Biochemist: The target is perlucin-like, from Mya arenaria: MNNIFGLLLLFMTLTGCWATNCQDNFLAFHGSCYLFGDIQLSFYEAEHYCNQHDAHLVHVDDSLEGDFLKEHLRHLKPFDLWWMGLTDEIAEGHFVWTDDNTPAQYTDWHASQPNGGVEDCVVFAAYFGFQWGDLDCTAKENFICEIQSGEAEVVG

The starting minibinder is: NSMSPADRRELIRRDKRRRQQMFALVRAGASDEDHHAVLKTFKENMKPFLAEAEARQQARERQQ

Here is the predicted structure of the unmutated complex.
């Protein structure tokens, strides 16, 4: 015998499963929302763009997130470079995330990288299989914005 | 973790001002050389601040 409690619980669980979404043009993954900006901008312009959308340049926490992003980039634009929110502009050789100023613990540098010098900003580089490389921050590249867990809008 | 709340606030303030300055240079069409010069000056000014912040952290750790 179906009862109203059973139907309400099923409706609540189904509604909960469908409530997680991101704003238009953002792709959801594990509680974060990502915007893949394919308008080539300098690092500083890209950072500004992300901030205007209440986002920040992507902060890669671990290999699960890193592998997701690399796989998506291979399908989206397999020959391009993409800014992430990582620089050593504060102190040469010490890479920190620009959204929260924390040092990078997880990294995915290509074996020949980083180069140092005036190349202070970090990209996913297609020619490295989207492993990380550093570039001059004035170069015009694609970019990834992120809105992290707890900042994502729930859509019901 | 190694930095006091006050030192962390000052670090963030300096970095935010520098990023705003760099964005303004991009909007003004400044040369790559102009960008590199501004960043070089920022890095030189940051060295003594970072060294002092580290020394304060080491002093706190010795008191534990």
């Amino acid at each position: 015998m179906n009862n109203i409690f059973g139907l309400l619980l099923l409706f609540m669980t189904l509604t909960g499963c469908w409530a997680t979404n991101c704003q238009d043009n953002f792709l959801a993954f594990h509680g974060s929302c990502y915007l893949f900006g394919d308008i080539q901008l300098s690092f500083y312009e890209a950072e500004h763009y992300c901030n205007q959308h209440d986002a920040h340049l992507v902060h890669v926490d671990d290999s699960l997130e890193g592998d997701f992003l690399k796989e998506h980039l291979r399908h989206l634009k397999p020959f391009d470079l993409w800014w992430m929110g990582l620089t050593d502009e504060i102190a040469e050789g010490h890479f920190v995330w620009t959204d929260d100023n924390t040092p990078a613990q997880y990294t995915d540098w290509h074996a020949s990288q980083p180069n140092g010098g005036v190349e202070d900003c970090v990209v996913f580089a297609a020619y490295f299989g989207f492993q990380w490389g550093d570039l001059d921050c004035t170069a015009k590249e694609n970019f990834i914005c992120e809105i992290q867990s707890g900042e994502a809008e729930v859509v019901g | 973790n190694s930095m006091s709340p006050a030192d962390r606030r000052e670090l963030i303030r300096r970095d935010k001002r520098r990023r705003q300055q760099m964005f303004a240079l991009v909007r003004a069409g400044a040369s790559d050389e102009d960008h590199h010069a501004v960043l070089k000056t920022f890095k030189e000014n940051m060295k003594p601040f970072l060294a002092e912040a580290e020394a304060r952290q080491q002093a706190r750790e010795r008191q534990q």

Structural biologist: All structures and binding changes here are computed, not measured.

Biochemist: Is the candidate with V26R and H36Y a gain or a loss for binding?

Structural biologist: A large predicted loss. In the reference, here the starting design, binder Val26 on the first helix rests against target Tyr44 and Glu45, while His36 on the second touches target Val118 and hydrogen-bonds to Asp136. Larger side chains may not fit, but the candidate has no reliable pose, and neither mutation can be singled out.

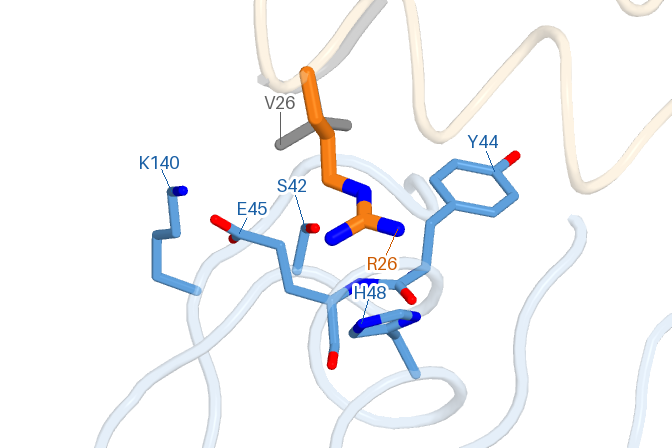
V26R overlaid on the reference pose near target Tyr44, Glu45 and His48, with the old side chain gray, the new one orange and target residues blue. Dashes in these pictures mark polar contacts in a single prediction; the text goes by what most predictions agree on, which may be fewer bonds.

Biochemist: What does L11F do to complex formation?

Structural biologist: It is predicted to be disfavoured. Leu11, on the binder's first helix, makes a hydrophobic contact with target Ile90. A rigid ring may suit that spot less well, though the candidate's placement is too uncertain to tell.

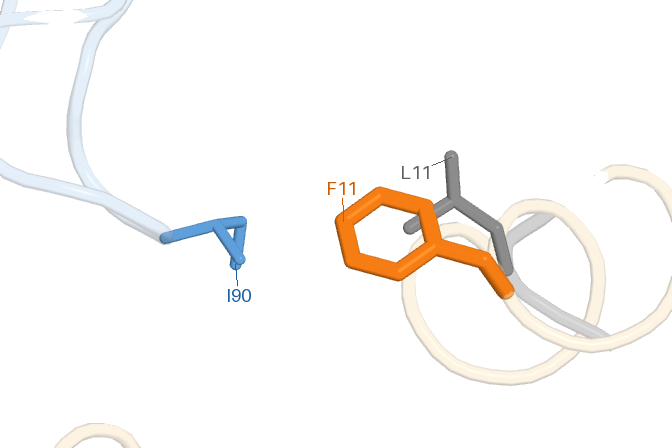
L11F beside target Ile90.

Biochemist: Does D32E outperform the reference?

Structural biologist: No, predicted performance is on par, so Asp32 stays. On the binder's second helix, it hydrogen-bonds to target Thr138. Glutamate loses that bond and brings its charge near the target's acidic Asp136, while binder Val26 leaves target Tyr44. Apparently these changes cost little.

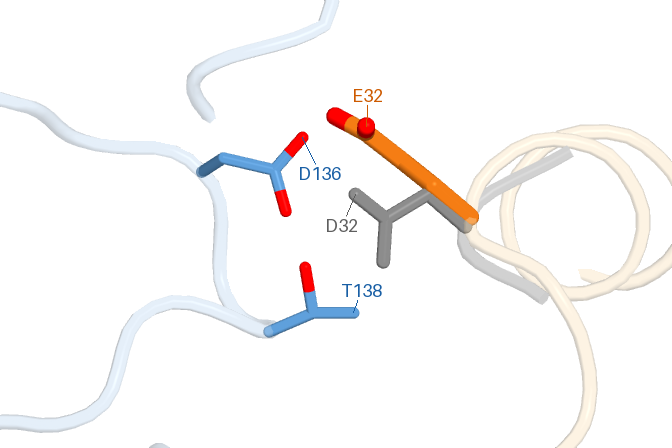
D32E near target Asp136 and Thr138.

Biochemist: True or false: the candidate with D32F and K43Q binds less tightly than the reference.

Structural biologist: False; predicted binding is roughly equal, and neither is kept. Phe32 trades the Thr138 bond for contact with target Asp136. Further along that helix, Gln43 gives up lysine's salt bridges to target Glu92 and Asp120, but bonds to Glu89's backbone and touches Val118. The binder's His36 bond to Asp136 and Val26 contact with Tyr44 also go. Gains and losses may cancel.

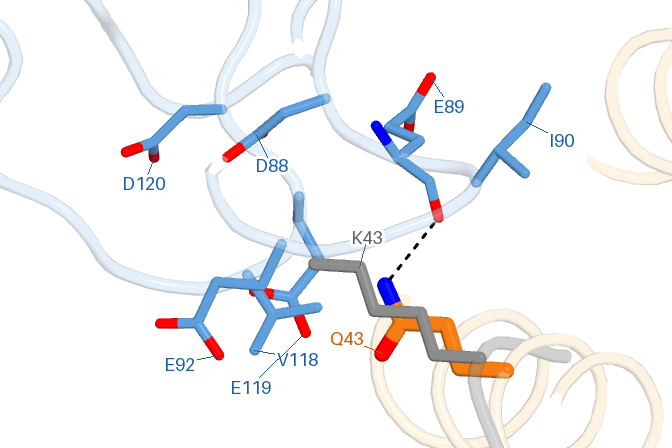
K43Q among target Glu89, Glu92, Val118 and Asp120.

Biochemist: What would you expect R18F to do to binding strength?

Structural biologist: Probably strengthen it greatly, and this becomes the reference. Arg18, on the binder's first helix, forms a salt bridge with target Glu89. Phenylalanine still lies against Glu89, and binder Arg19 takes over the bridge. Binder His35 also shifts from target Thr138 to Tyr44. The ring plausibly adds nonpolar packing without leaving the acid unpaired.

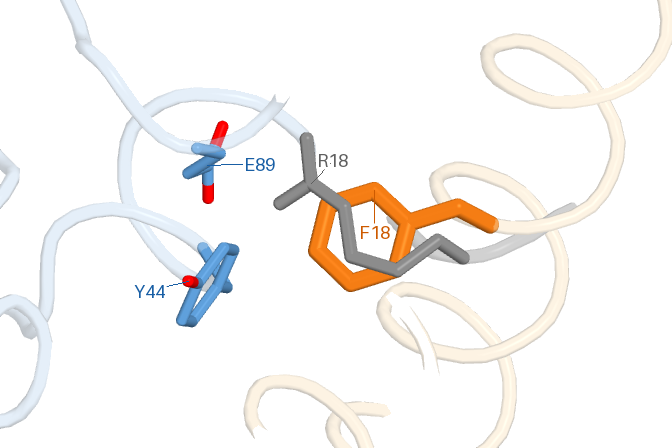
R18F beside target Tyr44 and Glu89.

Biochemist: True or false: R8F changes binding very little.

Structural biologist: False; predicted binding deteriorates sharply. Arg8, early in the binder's first helix, only grazes target Asp100 and Asn101, and the candidate has no dependable pose. Such faint contacts don't explain so large a drop.

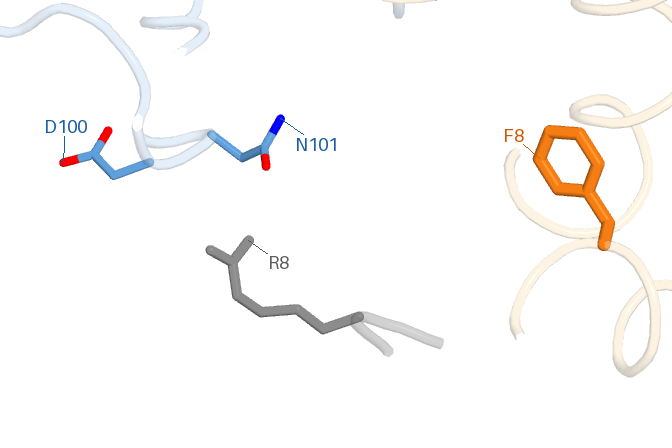
R8F overlaid on the reference pose near target Asp100 and Asn101.

Biochemist: Is M46W a gain or a loss?

Structural biologist: Seemingly a large loss. Met46, on the binder's second helix, just brushes target Ile90. Tryptophan may be too bulky to replace that flexible chain, but there is no trustworthy pose to check.

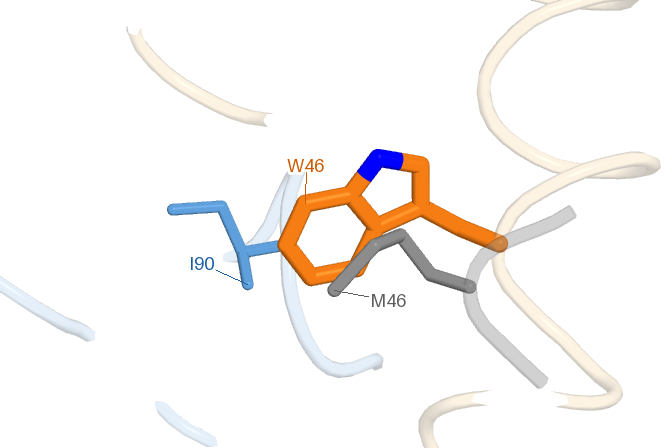
M46W near target Ile90.

Biochemist: How does D15E affect complex formation?

Structural biologist: The prediction disfavours it. Asp15, on the binder's first helix, touches target Ile90 and hydrogen-bonds to Asn101. Glutamate keeps both interactions and lies more closely against Asn101, so the contacts don't account for the loss.

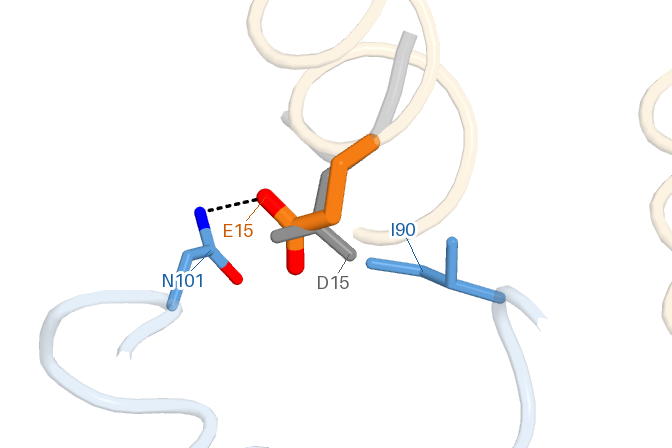
D15E beside target Ile90 and Asn101.

Biochemist: Does the candidate with I12T and H35F outperform the reference?

Structural biologist: Yes, it is predicted to, and both mutations carry forward. On the binder's first helix, Ile12 skims target Asn101, whereas threonine makes no lasting contact. On the second, Phe35 meets target Tyr44 as histidine does, while Lys43 stops resting on Glu89. A less polar ring may suit Tyr44 better, but the credit can't be divided.

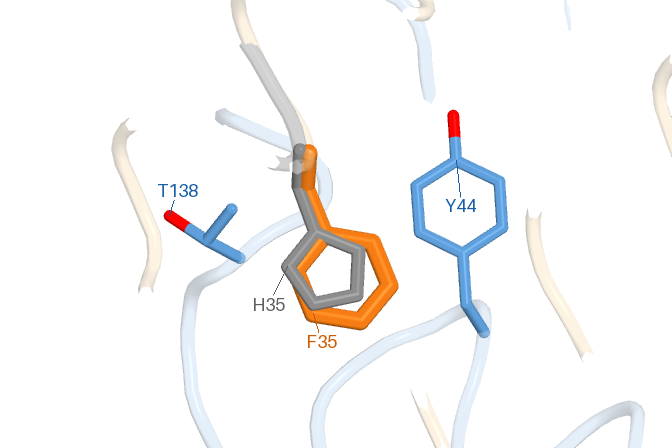
H35F near target Tyr44 and Thr138.

Biochemist: True or false: K43R binds less tightly than the reference.

Structural biologist: True, far less tightly in the prediction, with no credible pose. Binder Lys43 forms salt bridges with target Glu92 and Asp120. Arginine keeps the charge, and the earlier glutamine candidate holds level without it, so I suspect arginine's broader tip fits poorly.

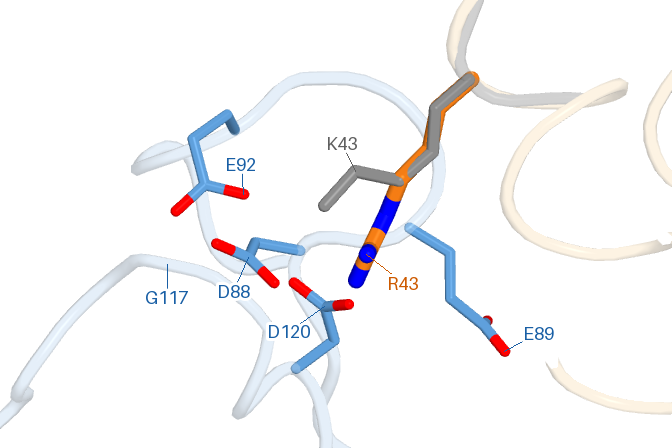
K43R overlaid on the reference pose near target Glu89, Glu92 and Asp120.

Biochemist: What should V26F do to binding strength?

Structural biologist: Probably weaken it greatly. Binder Val26 nestles against target Tyr44, Glu45 and His48; phenylalanine touches Ser42 and Glu45 instead. Binder Phe23 also loses target Glu47 and Asn51, which small gains at Arg8 and Lys43 seem not to offset. The ring likely pries this end of the helix away.

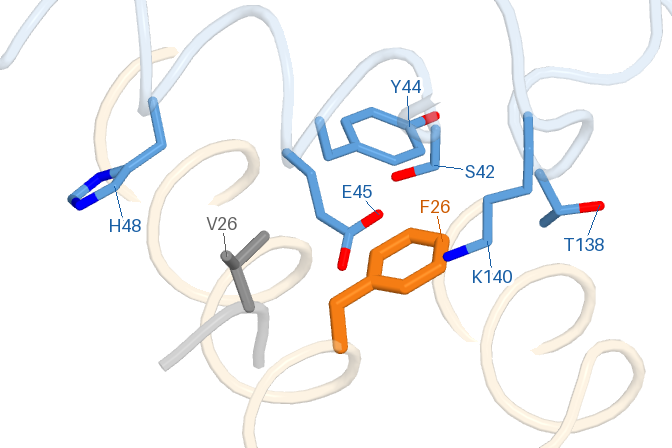
V26F among target Ser42, Tyr44, Glu45 and His48.

Biochemist: True or false: H36R changes binding very little.

Structural biologist: True, as predicted, so His36 stays. It hydrogen-bonds to target Asp136 and touches Thr138. Arginine forms a salt bridge with the former and a hydrogen bond with the latter, perhaps just exchanging one adequate polar partner for another.

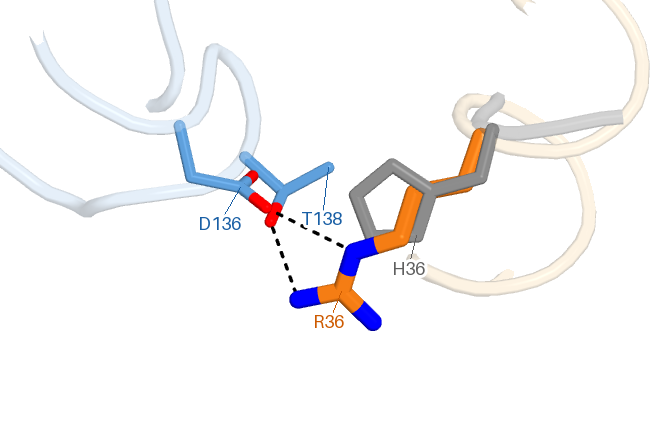
H36R beside target Asp136 and Thr138.

Biochemist: Are R19K and L39N together a gain or a loss?

Structural biologist: A predicted loss. Binder Arg19 lies along target Thr98 and forms salt bridges with Glu47 and Glu89; lysine only bonds to Thr98's backbone. On the second helix, Asn39 replaces leucine's packing against Glu89 with hydrogen bonds to it and Tyr44. Either the lost bridges or the lost packing could be responsible.

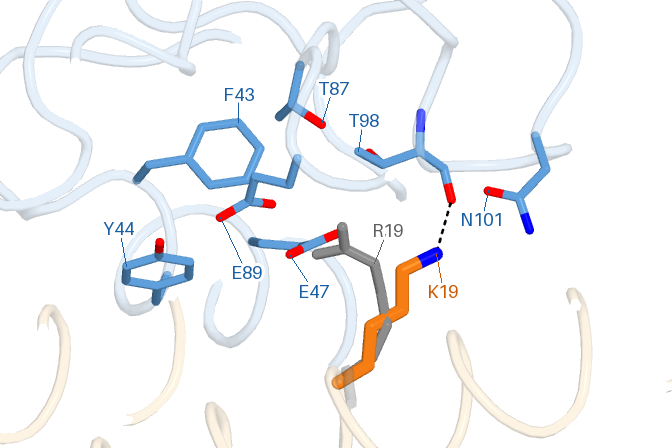
R19K near target Glu47, Glu89 and Thr98.

Biochemist: What does F23R do to complex formation?

Structural biologist: It is predicted to be strongly disfavoured, with no well-defined pose. Phe23, on the binder's first helix, covers Glu47, His48 and Asn51 on a target helix. Despite the nearby acid, a flat hydrophobic face seems to suit that patch better than a charge.

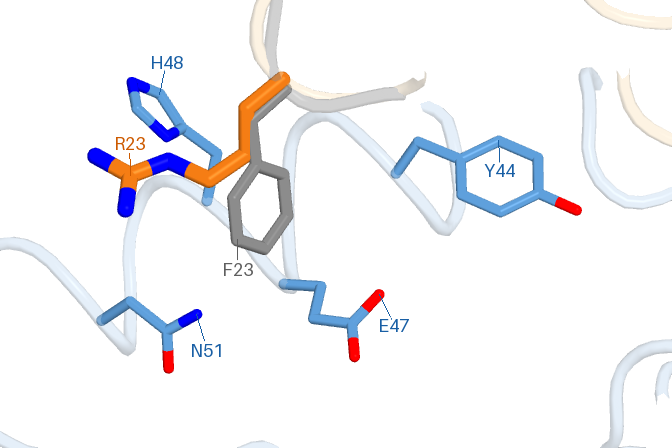
F23R overlaid on the reference pose near target Glu47, His48 and Asn51.

Biochemist: Does the candidate with F23V and F42Q outperform the reference?

Structural biologist: No, it is predicted to underperform badly. Val23 scarcely reaches target His48. On the binder's second helix, Phe42 lies against target Glu89 and Ile90, whereas glutamine merely grazes Glu89. Despite new contacts from binder Asp15, Lys43 and Met46, removing both rings probably sacrifices too much packing; their separate shares are unknown.

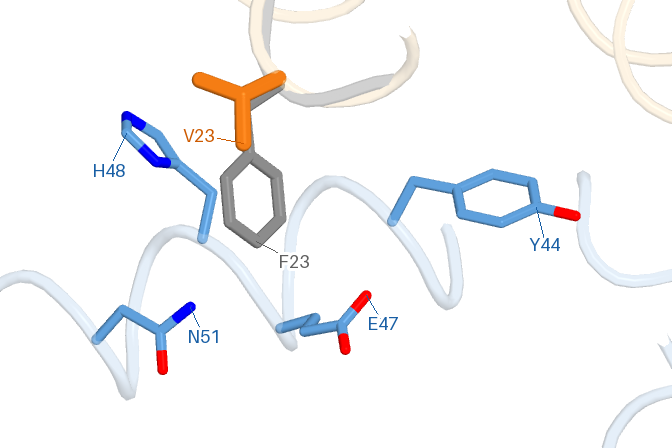
F23V near target Glu47, His48 and Asn51.

Biochemist: True or false: F18Y binds less tightly than the reference.

Structural biologist: False; modelled binding is roughly equal, and Phe18 stays. Tyrosine keeps the ring against target Glu89 and adds hydrogen bonds to it and Tyr44, while binder Lys43 regains contact with Glu89. Those bonds may only repay the cost of taking the hydroxyl out of water.

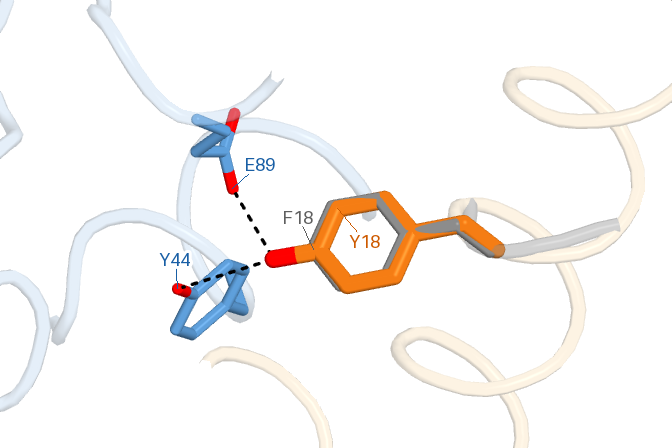
F18Y beside target Tyr44 and Glu89.

Biochemist: What would you expect from R8F on the current reference?

Structural biologist: Probably stronger binding, and it is kept. Binder Arg8 now has no steady contact, whereas Phe8 settles against target Asn101, as do binder Leu11 and Asp15; Lys43 returns to Glu89. Since the earlier R8F candidate, the reference has acquired I12T and H35F. The smaller Thr12, a helical turn away, may make room for the ring, though that is an inference.

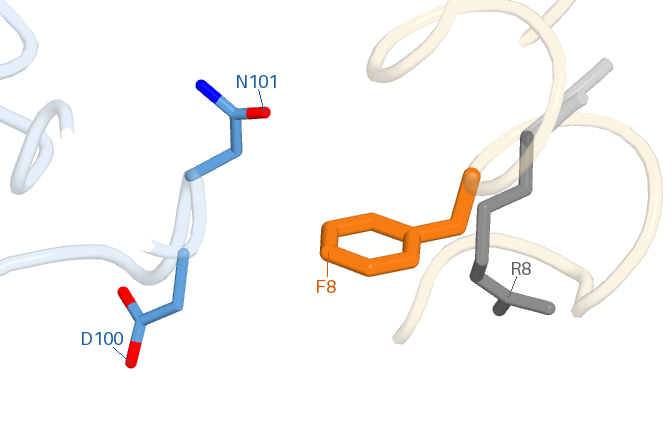
R8F beside target Asp100 and Asn101.

Biochemist: True or false: S31P with R62A changes binding very little.

Structural biologist: True, according to the prediction, and neither is kept. Position 31 is in the binder's connecting loop and 62 is near the end of its second helix. Neither engages the target before or after, which probably explains it.

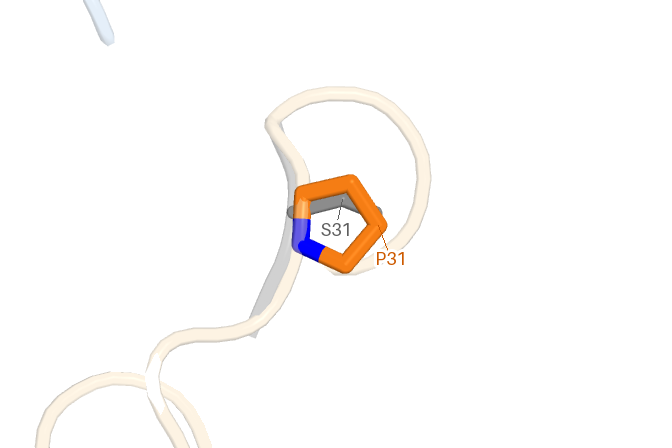
S31P, with no target residue close enough to draw.

Biochemist: Which design is best overall?

Structural biologist: The one carrying R8F, I12T, R18F and H35F, predicted to bind far better than the start, with a confidently modelled interface: NSMSPADFRELTRRDKRFRQQMFALVRAGASDEDFHAVLKTFKENMKPFLAEAEARQQARERQQ

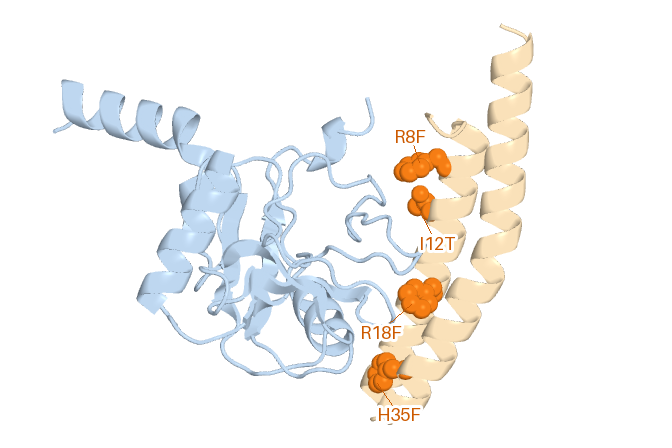
The final complex, with the target pale blue, the binder pale orange and side chains that differ from the start as orange spheres.

Biochemist: What does this target want from a binder?

Structural biologist: The predictions favour hydrophobic packing on an acidic surface, with a few well-placed positive charges. On the binder, they favour an aromatic ring at 18 against target Glu89, Phe23 over His48, compact Val26 beside Tyr44, and Leu11 and Asp15 near Ile90 and Asn101. Phe8 helps only in the background with Thr12 and Phe35. Arg19 pairs with target Glu47 and Glu89, and Lys43 with Glu92 and Asp120. Leu39 and Phe42 also line Glu89, though the case for them and Arg19 rests on paired mutations. Binder positions 32 and 36 tolerate some change.

The predictions disfavour extra bulk at binder positions 11, 26 and 46, glutamate at 15, and arginine at 23 or 43. Extra hydrogen bonds or salt bridges alone are no assurance of better predicted binding.